# Minibinder substitutions against a Fodinicurvata PAS domain-containing protein

Target sequence: MENRDSLPAGDSQRVVWTGLPNQAGAVECPDALLTDRQQTLLAYWQELQPEDGSLPQWGSFDPLRLWTVITRLVVYEVLDQGADLFFRLAGAEFERHVGRNLRGQRFSQISTPERLAAGQRAARDLYDNPLPQLVHGWMEAVERDHVTYSRLSVPFALEPGRRMDILLACYEFGSNAPVMQMSNPGGVRKI

Starting minibinder: GEEEIQRIYERLKKVAAVSDEDTRADLVLMFLEVLPPDDFLMLFEKAKPHLAKKSVEKVERRIAE

Predicted structure:
């Protein structure tokens, strides 16, 4: 069973936004692309980012600032210069939707060849140009054939001068993954 | 040091105040990711009474790895 719920182009995931800094060095995402939880992560990451636009250090991350979303967070260690990711921690809501514990595994150990290739492209793009990244996609879940997701990832370095060592991601699943986004030609805001 | 103990107390206070068990456990696991080992161990010993047994075991398994 492949690609029944896939987003466009046959890939299991697609980068839908990359956080380029504005002229002042701040990163802004169009409001309609992120959920409130994802905006909470992005805003905190921007607070931690040095003024020169370099990566925030992982040691400056305070989990208390993200307690409201912590069960949807995943911490990846970046391996092999972006060629692979290692699941250091996966929050309980993430594990519930995926239906299994992925901690301690590499992305290369758990992915089909097609998912691996797509995920490696996204991770390498981030490694080469580490900026916040929003991905939409789908994944297999044990009790459901597929679950759609939206993932905002933000990069960190372990030490000053290092490249991207950690990705911190905030996931949304199912009905929360496709953000209800209305272009209201007649002005109607809610359905 | 004394400042380390106070910061540990502040973290513990928040963990204890969160009503959702999964959130409490995930906070503690995230502290393991970011705190120096000695600071984490002090936090975890004080946090244990506020965690369900399965959450304590999950954290202990992670420390052993």
């Amino acid at each position: 069973m492949e690609n029944r719920d896939s987003l466009p182009a046959g890939d299991s995931q697609r980068v839908v936004w990359t956080g380029l800094p504005n002229q002042a060095g701040a990163v802004e995402c169009p409001d309609a692309l992120l959920t409130d939880r994802q905006q909470t992560l992005l805003a905190y990451w921007q607070e931690l980012q040095p003024e020169d636009g370099s990566l925030p250090q992982w040691g400056s991350f305070d989990p208390l600032r993200l307690w409201t979303v912590i069960t949807r967070l995943v911490v990846y260690e970046v391996l092999d210069q972006g060629a692979d990711l290692f699941f250091r921690l996966a929050g309980a809501e993430f594990e519930r939707h995926v239906g299994r514990n992925l901690r301690g595994q590499r992305f290369s150990q758990i992915s089909t060849p097609e998912r691996l290739a797509a995920g490696q492209r996204a991770a390498r793009d981030l490694y080469d140009n580490p900026l916040p990244q929003l991905v939409h996609g789908w994944m297999e879940a044990v009790e459901r054939d597929h679950v759609t997701y939206s993932r905002l990832s933000v990069p960190f370095a372990l030490e000053p001068g290092r490249r991207m060592d950690i990705l911190l991601a905030c996931y949304e699943f199912g009905s929360n993954a496709p953000v209800m986004q209305m272009s209201n030609p007649g002005g109607v805001r809610k359905i | 040091g004394e400042e380390e103990i106070q910061r540990i107390y502040e973290r513990l206070k928040k963990v204890a105040a969160v009503s959702d068990e999964d959130t409490r456990a995930d906070l503690v696991l995230m502290f393991l990711e970011v705190l120096p080992p000695d600071d984490f161990l002090m936090l975890f010993e004080k946090a244990k009474p506020h965690l369900a047994k399965k959450s304590v075991e999950k954290v202990e398994r992670r420390i052993a790895e």

All structures and binding effects here are computed, not measured, and may be mistaken.

## Round 1: p.Leu29Ile and p.Met30Trp

The prediction for p.Leu29Ile with p.Met30Trp is that binding stays about level. Binder Met30 sits among target Phe61, Pro63, Ile70, Leu73, Val75 and Leu89. Tryptophan keeps these neighbours and reaches target Trp58 and Leu168, while binder Ile29 loses most of leucine's contact with target Leu89. The hydrophobic pocket appears to accept a larger side chain, but the pair brings no net benefit. The starting sequence remains the working design.

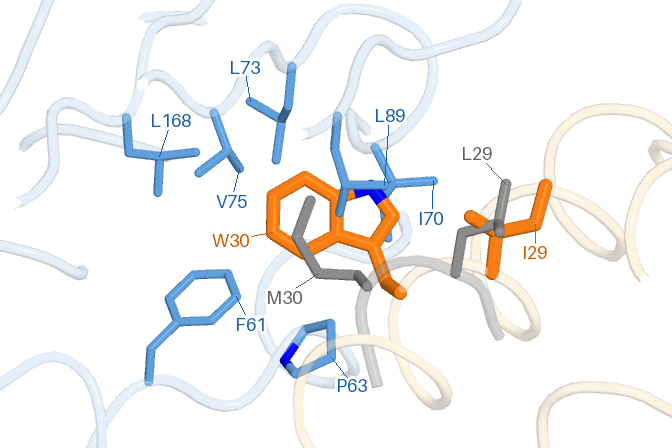
Binder p.Met30Trp and p.Leu29Ile, with old side chains gray and new ones orange, beside target residues in blue, including Phe61, Leu89 and Leu168. The close-ups each come from a single predicted structure, whose polar contacts are dashed; only those that persist from model to model count as bonds in the text.

## Round 2: p.Leu29Tyr and p.Glu33Leu

For p.Leu29Tyr with p.Glu33Leu, the modelled consequence for complex formation is no real difference. Binder Leu33 gives up glutamate's salt bridge to target Arg88 and rests against target Val75 and Leu89. Binder Tyr29 keeps target Leu89 and adds Arg103. New nonpolar contact may offset the lost charge pair. Neither substitution is kept.

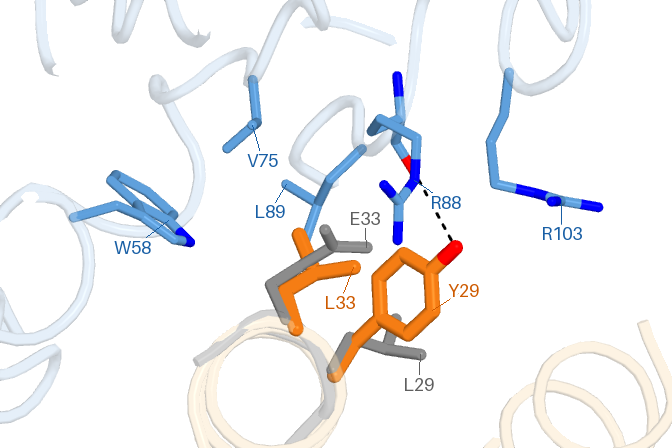
Binder p.Glu33Leu and p.Leu29Tyr with target Val75, Arg88, Leu89 and Arg103.

## Round 3: p.Phe31Leu and p.Glu33Gln

Should p.Phe31Leu and p.Glu33Gln be adopted, the target is expected to be held far more weakly. Binder Phe31 covers target Pro63 and Leu64, whereas leucine reaches only Pro63. Binder Gln33 hydrogen-bonds to target Arg88 but cannot form a salt bridge. Reduced hydrophobic coverage, the missing charge or both could be responsible, and the pair is dropped.

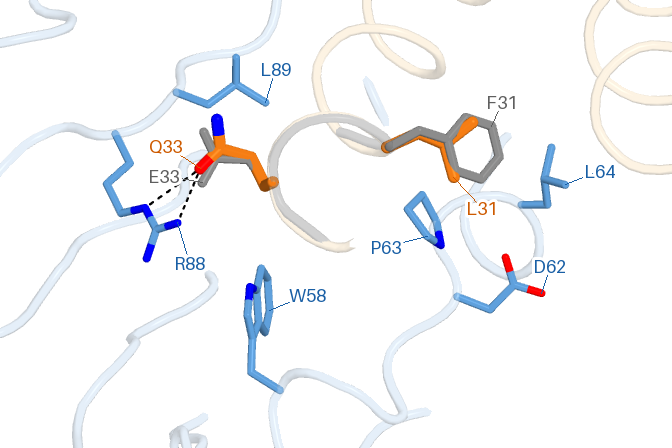
Binder p.Glu33Gln and p.Phe31Leu with target Trp58, Pro63, Leu64 and Arg88.

## Round 4: p.Arg62Glu and p.Glu65Lys

The computed outcome of p.Arg62Glu with p.Glu65Lys is no real change in binding. Target Arg103 initially pairs with binder Glu65 and lies near the like-charged binder Arg62. Afterwards, binder Glu62 makes the salt bridge and hydrogen-bonds to target Asn101, while binder Lys65 supplies the nearby positive charge. Attraction and repulsion seem simply to trade places. The working design stands.

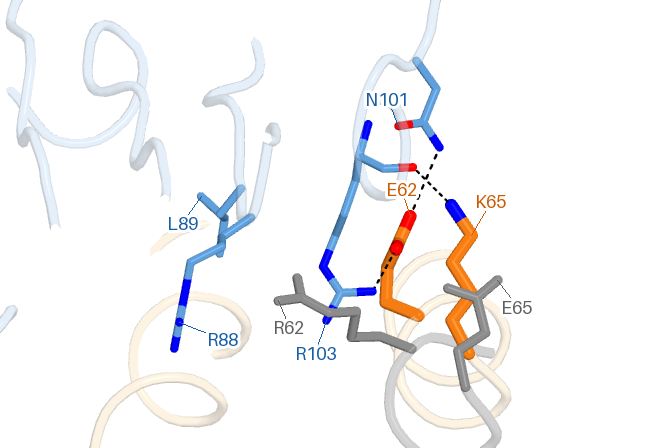
Binder p.Arg62Glu and p.Glu65Lys with target Arg88, Asn101 and Arg103.

## Round 5: p.Asp22Asn and p.Lys58Tyr

The call for p.Asp22Asn with p.Lys58Tyr is that predicted binding goes up. Binder Asn22 stays against target Ala92 but loses the salt bridge to target Arg96. Binder Tyr58 exchanges a salt bridge to target Glu95 for a glancing contact with Asn101.

These local losses do not explain the gain. It may come from binder helix 1, where Arg11 now pairs with target Asp62, and binder Leu12 and Val15 replace Lys14 against target Leu64. Both substitutions enter the working design, though neither can be credited alone.

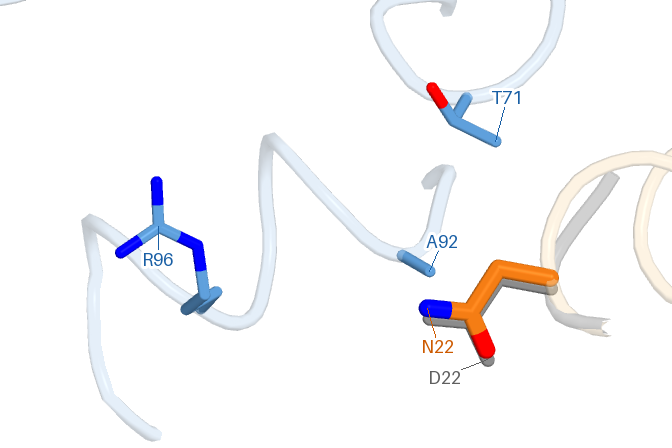
Binder p.Asp22Asn with target Thr71, Ala92 and Arg96.

## Round 6: p.Glu33Lys and p.Arg62Lys

Together, p.Glu33Lys and p.Arg62Lys bring a large predicted loss in complex formation. Binder Lys33 still lies against target Arg88 and Leu89, but the salt bridge is gone. Binder Lys62 loses arginine's contact with target Arg103. Replacing an acid with a base beside a target arginine is a plausible cause, although the two effects are not separated. Both substitutions are discarded.

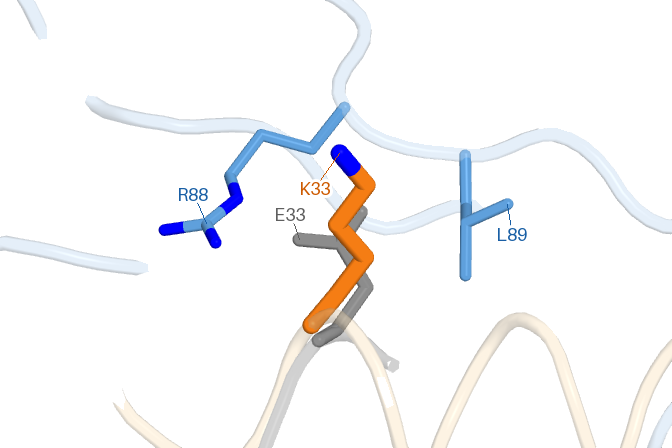
Binder p.Glu33Lys with target Arg88 and Leu89.

## Round 7: p.Leu29Glu and p.Glu33Asp

With p.Leu29Glu and p.Glu33Asp in place, the modelled hold on the target is much weaker. Binder Glu29 gains a salt bridge to target Arg103, and the shorter binder Asp33 retains the one to target Arg88. Elsewhere, binder Leu12 leaves target Leu64, and binder Val15 and Val18 leave target Trp67. Extra charge pairing apparently fails to compensate for lost hydrophobic contact along helix 1. The working design is unchanged.

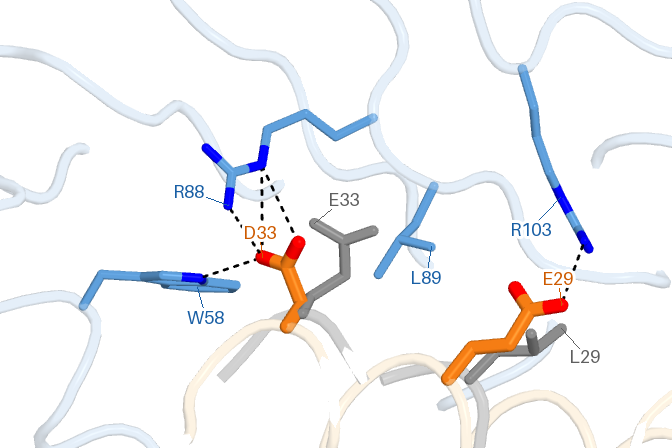
Binder p.Glu33Asp and p.Leu29Glu with target Trp58, Arg88, Leu89 and Arg103.

## Round 8: p.Phe31Tyr and p.Arg62Lys

The predicted outcome of p.Phe31Tyr with p.Arg62Lys is a large loss of binding. Binder Tyr31 hydrogen-bonds to target Asp62 and keeps Pro63, but loses phenylalanine's contact with Leu64. Binder Lys62 stays near the positive charge of target Arg103 without resting against it. Helix 1 sheds the same contacts as in round 7. The added hydroxyl may displace the ring, though the lysine could also contribute. Neither is retained.

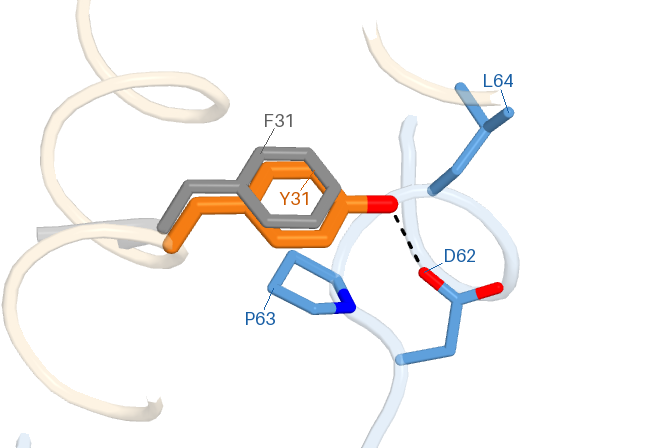
Binder p.Phe31Tyr with target Asp62, Pro63 and Leu64.

## Round 9: p.Ala25Leu and p.Tyr58Lys

For p.Ala25Leu with p.Tyr58Lys, the prediction is that binding rises. Binder position 25 makes no lasting target contact as either alanine or leucine. The restored binder Lys58 grazes target Glu95, where tyrosine grazed Asn101. Binder Leu29 settles against target Leu89, and binder Val34 shifts from target Pro63 to Gly59. Leucine at 25 might adjust how helix 2 sits, but the direct contacts offer no explanation. Both substitutions are carried into the working design.

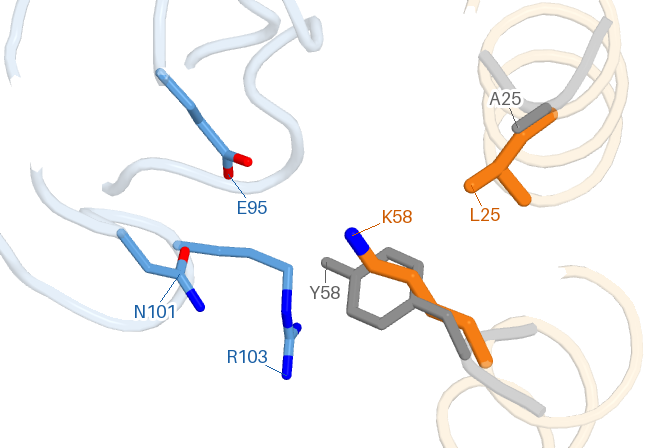
Binder p.Tyr58Lys and p.Ala25Leu with target Glu95, Asn101 and Arg103.

## Round 10: p.Phe31Met and p.Glu65Asp

For p.Phe31Met with p.Glu65Asp, the computed consequence for complex formation is a heavy loss. Binder Asp65 preserves the salt bridge to target Arg103, but binder Met31 touches target Leu64 without reaching Pro63. Binder Arg11, Leu12 and Val15 also lose contacts around target Asp62 and Leu64. Removal of the flat aromatic ring is the likelier cause. The pair is set aside.

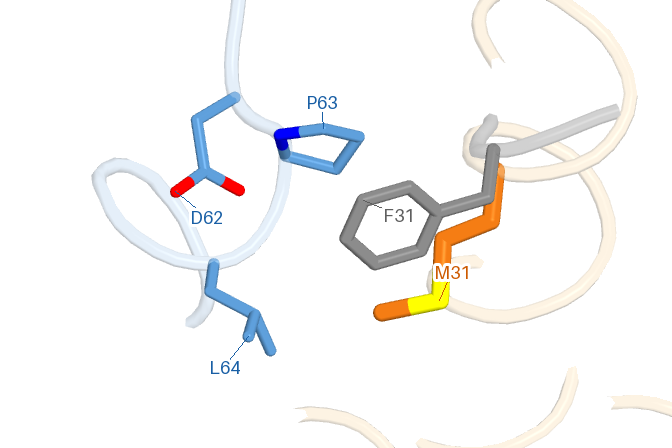
Binder p.Phe31Met with target Asp62, Pro63 and Leu64.

## Round 11: p.Leu25Val and p.Ile63Leu

Should p.Leu25Val and p.Ile63Leu be adopted, the target is predicted to be held more weakly. Neither binder position has a stable target contact before or after, yet helix 1 rearranges, and binder Arg11 loses its salt bridge to target Asp62. The effect is presumably indirect, perhaps through valine's lower helix propensity or altered packing inside the binder. The working design keeps Leu25 and Ile63.

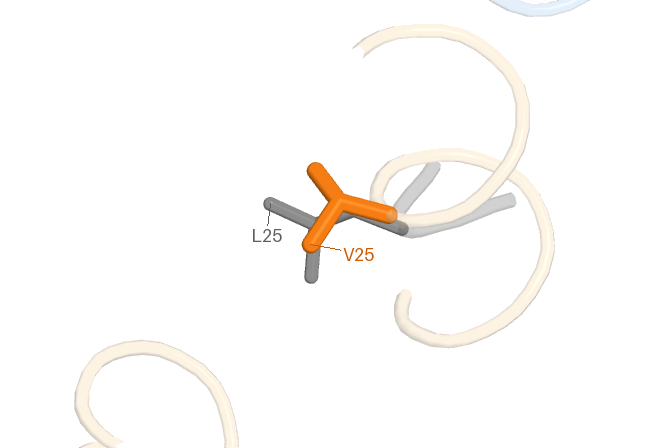
Binder p.Leu25Val, with no target residue near enough to be drawn.

## Round 12: p.Asp26Asn and p.Leu27Tyr

The modelled outcome of p.Asp26Asn with p.Leu27Tyr is a large loss of binding. Binder Asn26 keeps the hydrogen bond to the backbone of target Ala92 but loses contact with Gly91. Binder Leu27 fits among target Pro63, Leu64, Trp67 and Ile70, and tyrosine no longer meets Pro63. A bulky ring with a polar tip may suit this hydrophobic patch poorly, though the lost charge at 26 could also matter. Both are dropped.

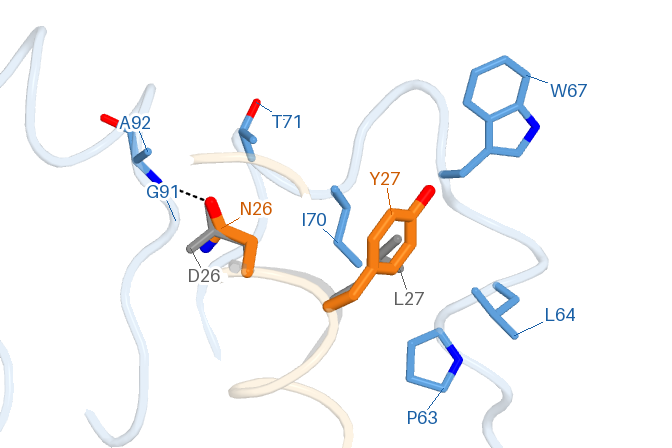
Binder p.Asp26Asn and p.Leu27Tyr with target Pro63, Trp67, Ile70, Gly91 and Ala92.

## Round 13: p.Arg11Ala and p.Leu27Trp

The call for p.Arg11Ala with p.Leu27Trp is that predicted binding falls sharply. The variant cannot be placed reliably on the target, so its contacts are unknown. Alanine cannot reproduce binder Arg11's salt bridge to target Asp62, and tryptophan may overfill the space held by binder Leu27. The working design stands.

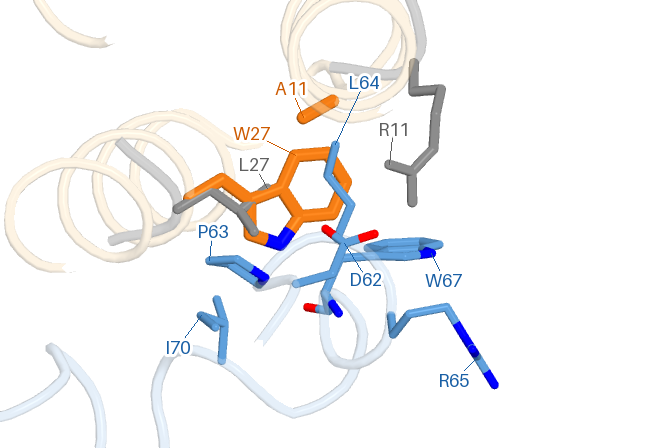
Binder p.Leu27Trp and p.Arg11Ala, laid onto the working design's pose, with target Asp62, Pro63, Leu64 and Trp67.

## Round 14: p.Ser19Trp and p.Leu27Ile

Combining p.Ser19Trp and p.Leu27Ile gives an expected loss in complex formation. Binder Trp19, in a loop, keeps serine's contact with target Trp67 and adds Leu64, while binder Val15 loses both. Binder Ile27 has the same target neighbours as leucine. The tryptophan may crowd out helix 1, or isoleucine's branching may fit less well. Neither is kept.

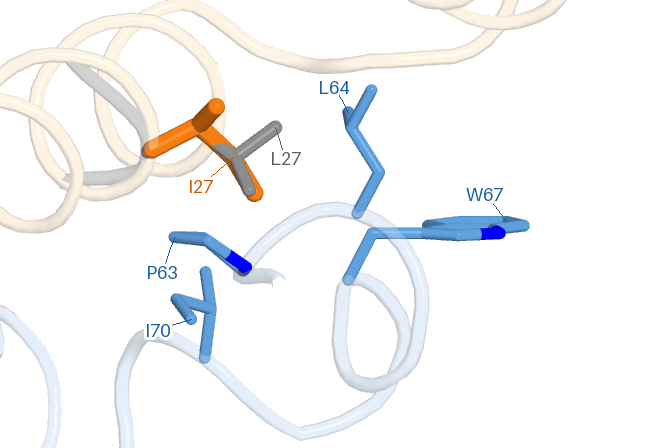
Binder p.Leu27Ile with target Pro63, Leu64, Trp67 and Ile70.

## Round 15: p.Asn22Asp and p.Lys54Glu

With p.Asn22Asp and p.Lys54Glu, the target is predicted to be held about as tightly. Binder Asp22 stays against target Ala92 and regains the salt bridge to Arg96, while binder position 54 remains off the interface. As in round 5, that bridge appears to count for little. The working design is unchanged.

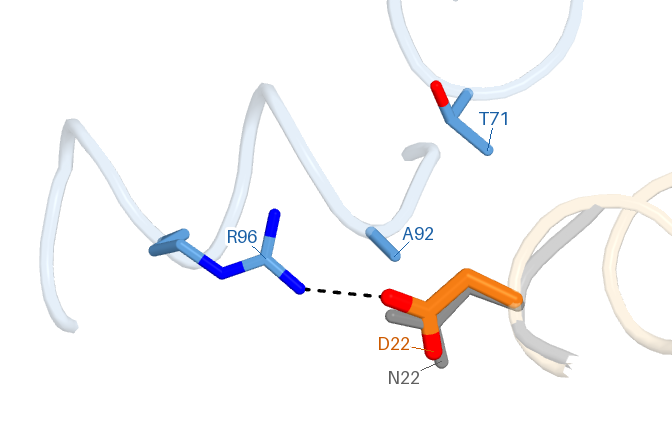
Binder p.Asn22Asp with target Thr71, Ala92 and Arg96.

## Round 16: p.Val15Ala and p.Ser19Asp

The computed outcome of p.Val15Ala with p.Ser19Asp is a large loss of binding. Binder Val15 spans target Leu64 and Trp67, but alanine reaches only Trp67. Binder Asp19 loses serine's contact with that same tryptophan. A smaller side chain and a new charge probably leave this hydrophobic surface less well covered. Both are discarded.

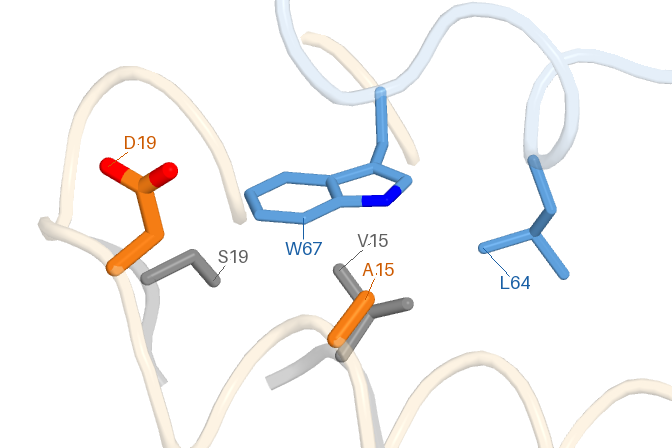
Binder p.Val15Ala and p.Ser19Asp with target Leu64 and Trp67.

## The final design

The best design comes from round 9 and differs from the start by p.Asp22Asn and p.Ala25Leu. It is predicted to bind far better than the starting sequence, with a confidently modelled interface.

Final sequence: GEEEIQRIYERLKKVAAVSDENTRLDLVLMFLEVLPPDDFLMLFEKAKPHLAKKSVEKVERRIAE

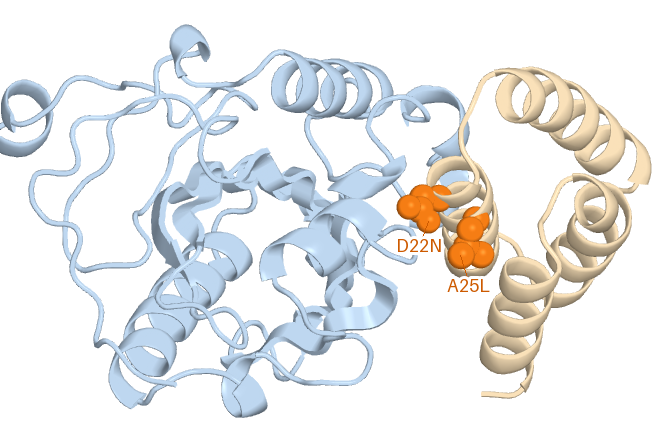
The whole final complex, with the target pale blue, the binder pale orange, and the side chains from p.Asp22Asn and p.Ala25Leu as orange spheres.

## What the target wants from a binder

The predictions favor a hydrophobic face on binder helix 2. It places Leu27 among target Pro63, Leu64, Trp67 and Ile70, Phe31 across target Pro63 and Leu64, and a large nonpolar residue at 30 in the pocket around target Phe61. On either side, binder Asp26 bonds to the backbone of target Ala92, and binder Glu33 pairs with target Arg88, although leucine at 33 is tolerated alongside Tyr29.

On helix 1, they favor nonpolar binder Leu12, Val15 and Val18 over target Leu64 and Trp67, with binder Arg11 facing target Asp62. Binder Asn22 and Leu25 are favored together, for reasons their contacts leave unclear.

Because substitutions come in pairs, the cautions are inferences. The predictions argue against replacing binder Phe31, putting an aromatic ring at 27 or a positive charge at 33, shrinking Val15, and adding bulk or an acid at 19. Extra salt bridges at the rim appear less valuable than keeping the target's hydrophobic surface covered.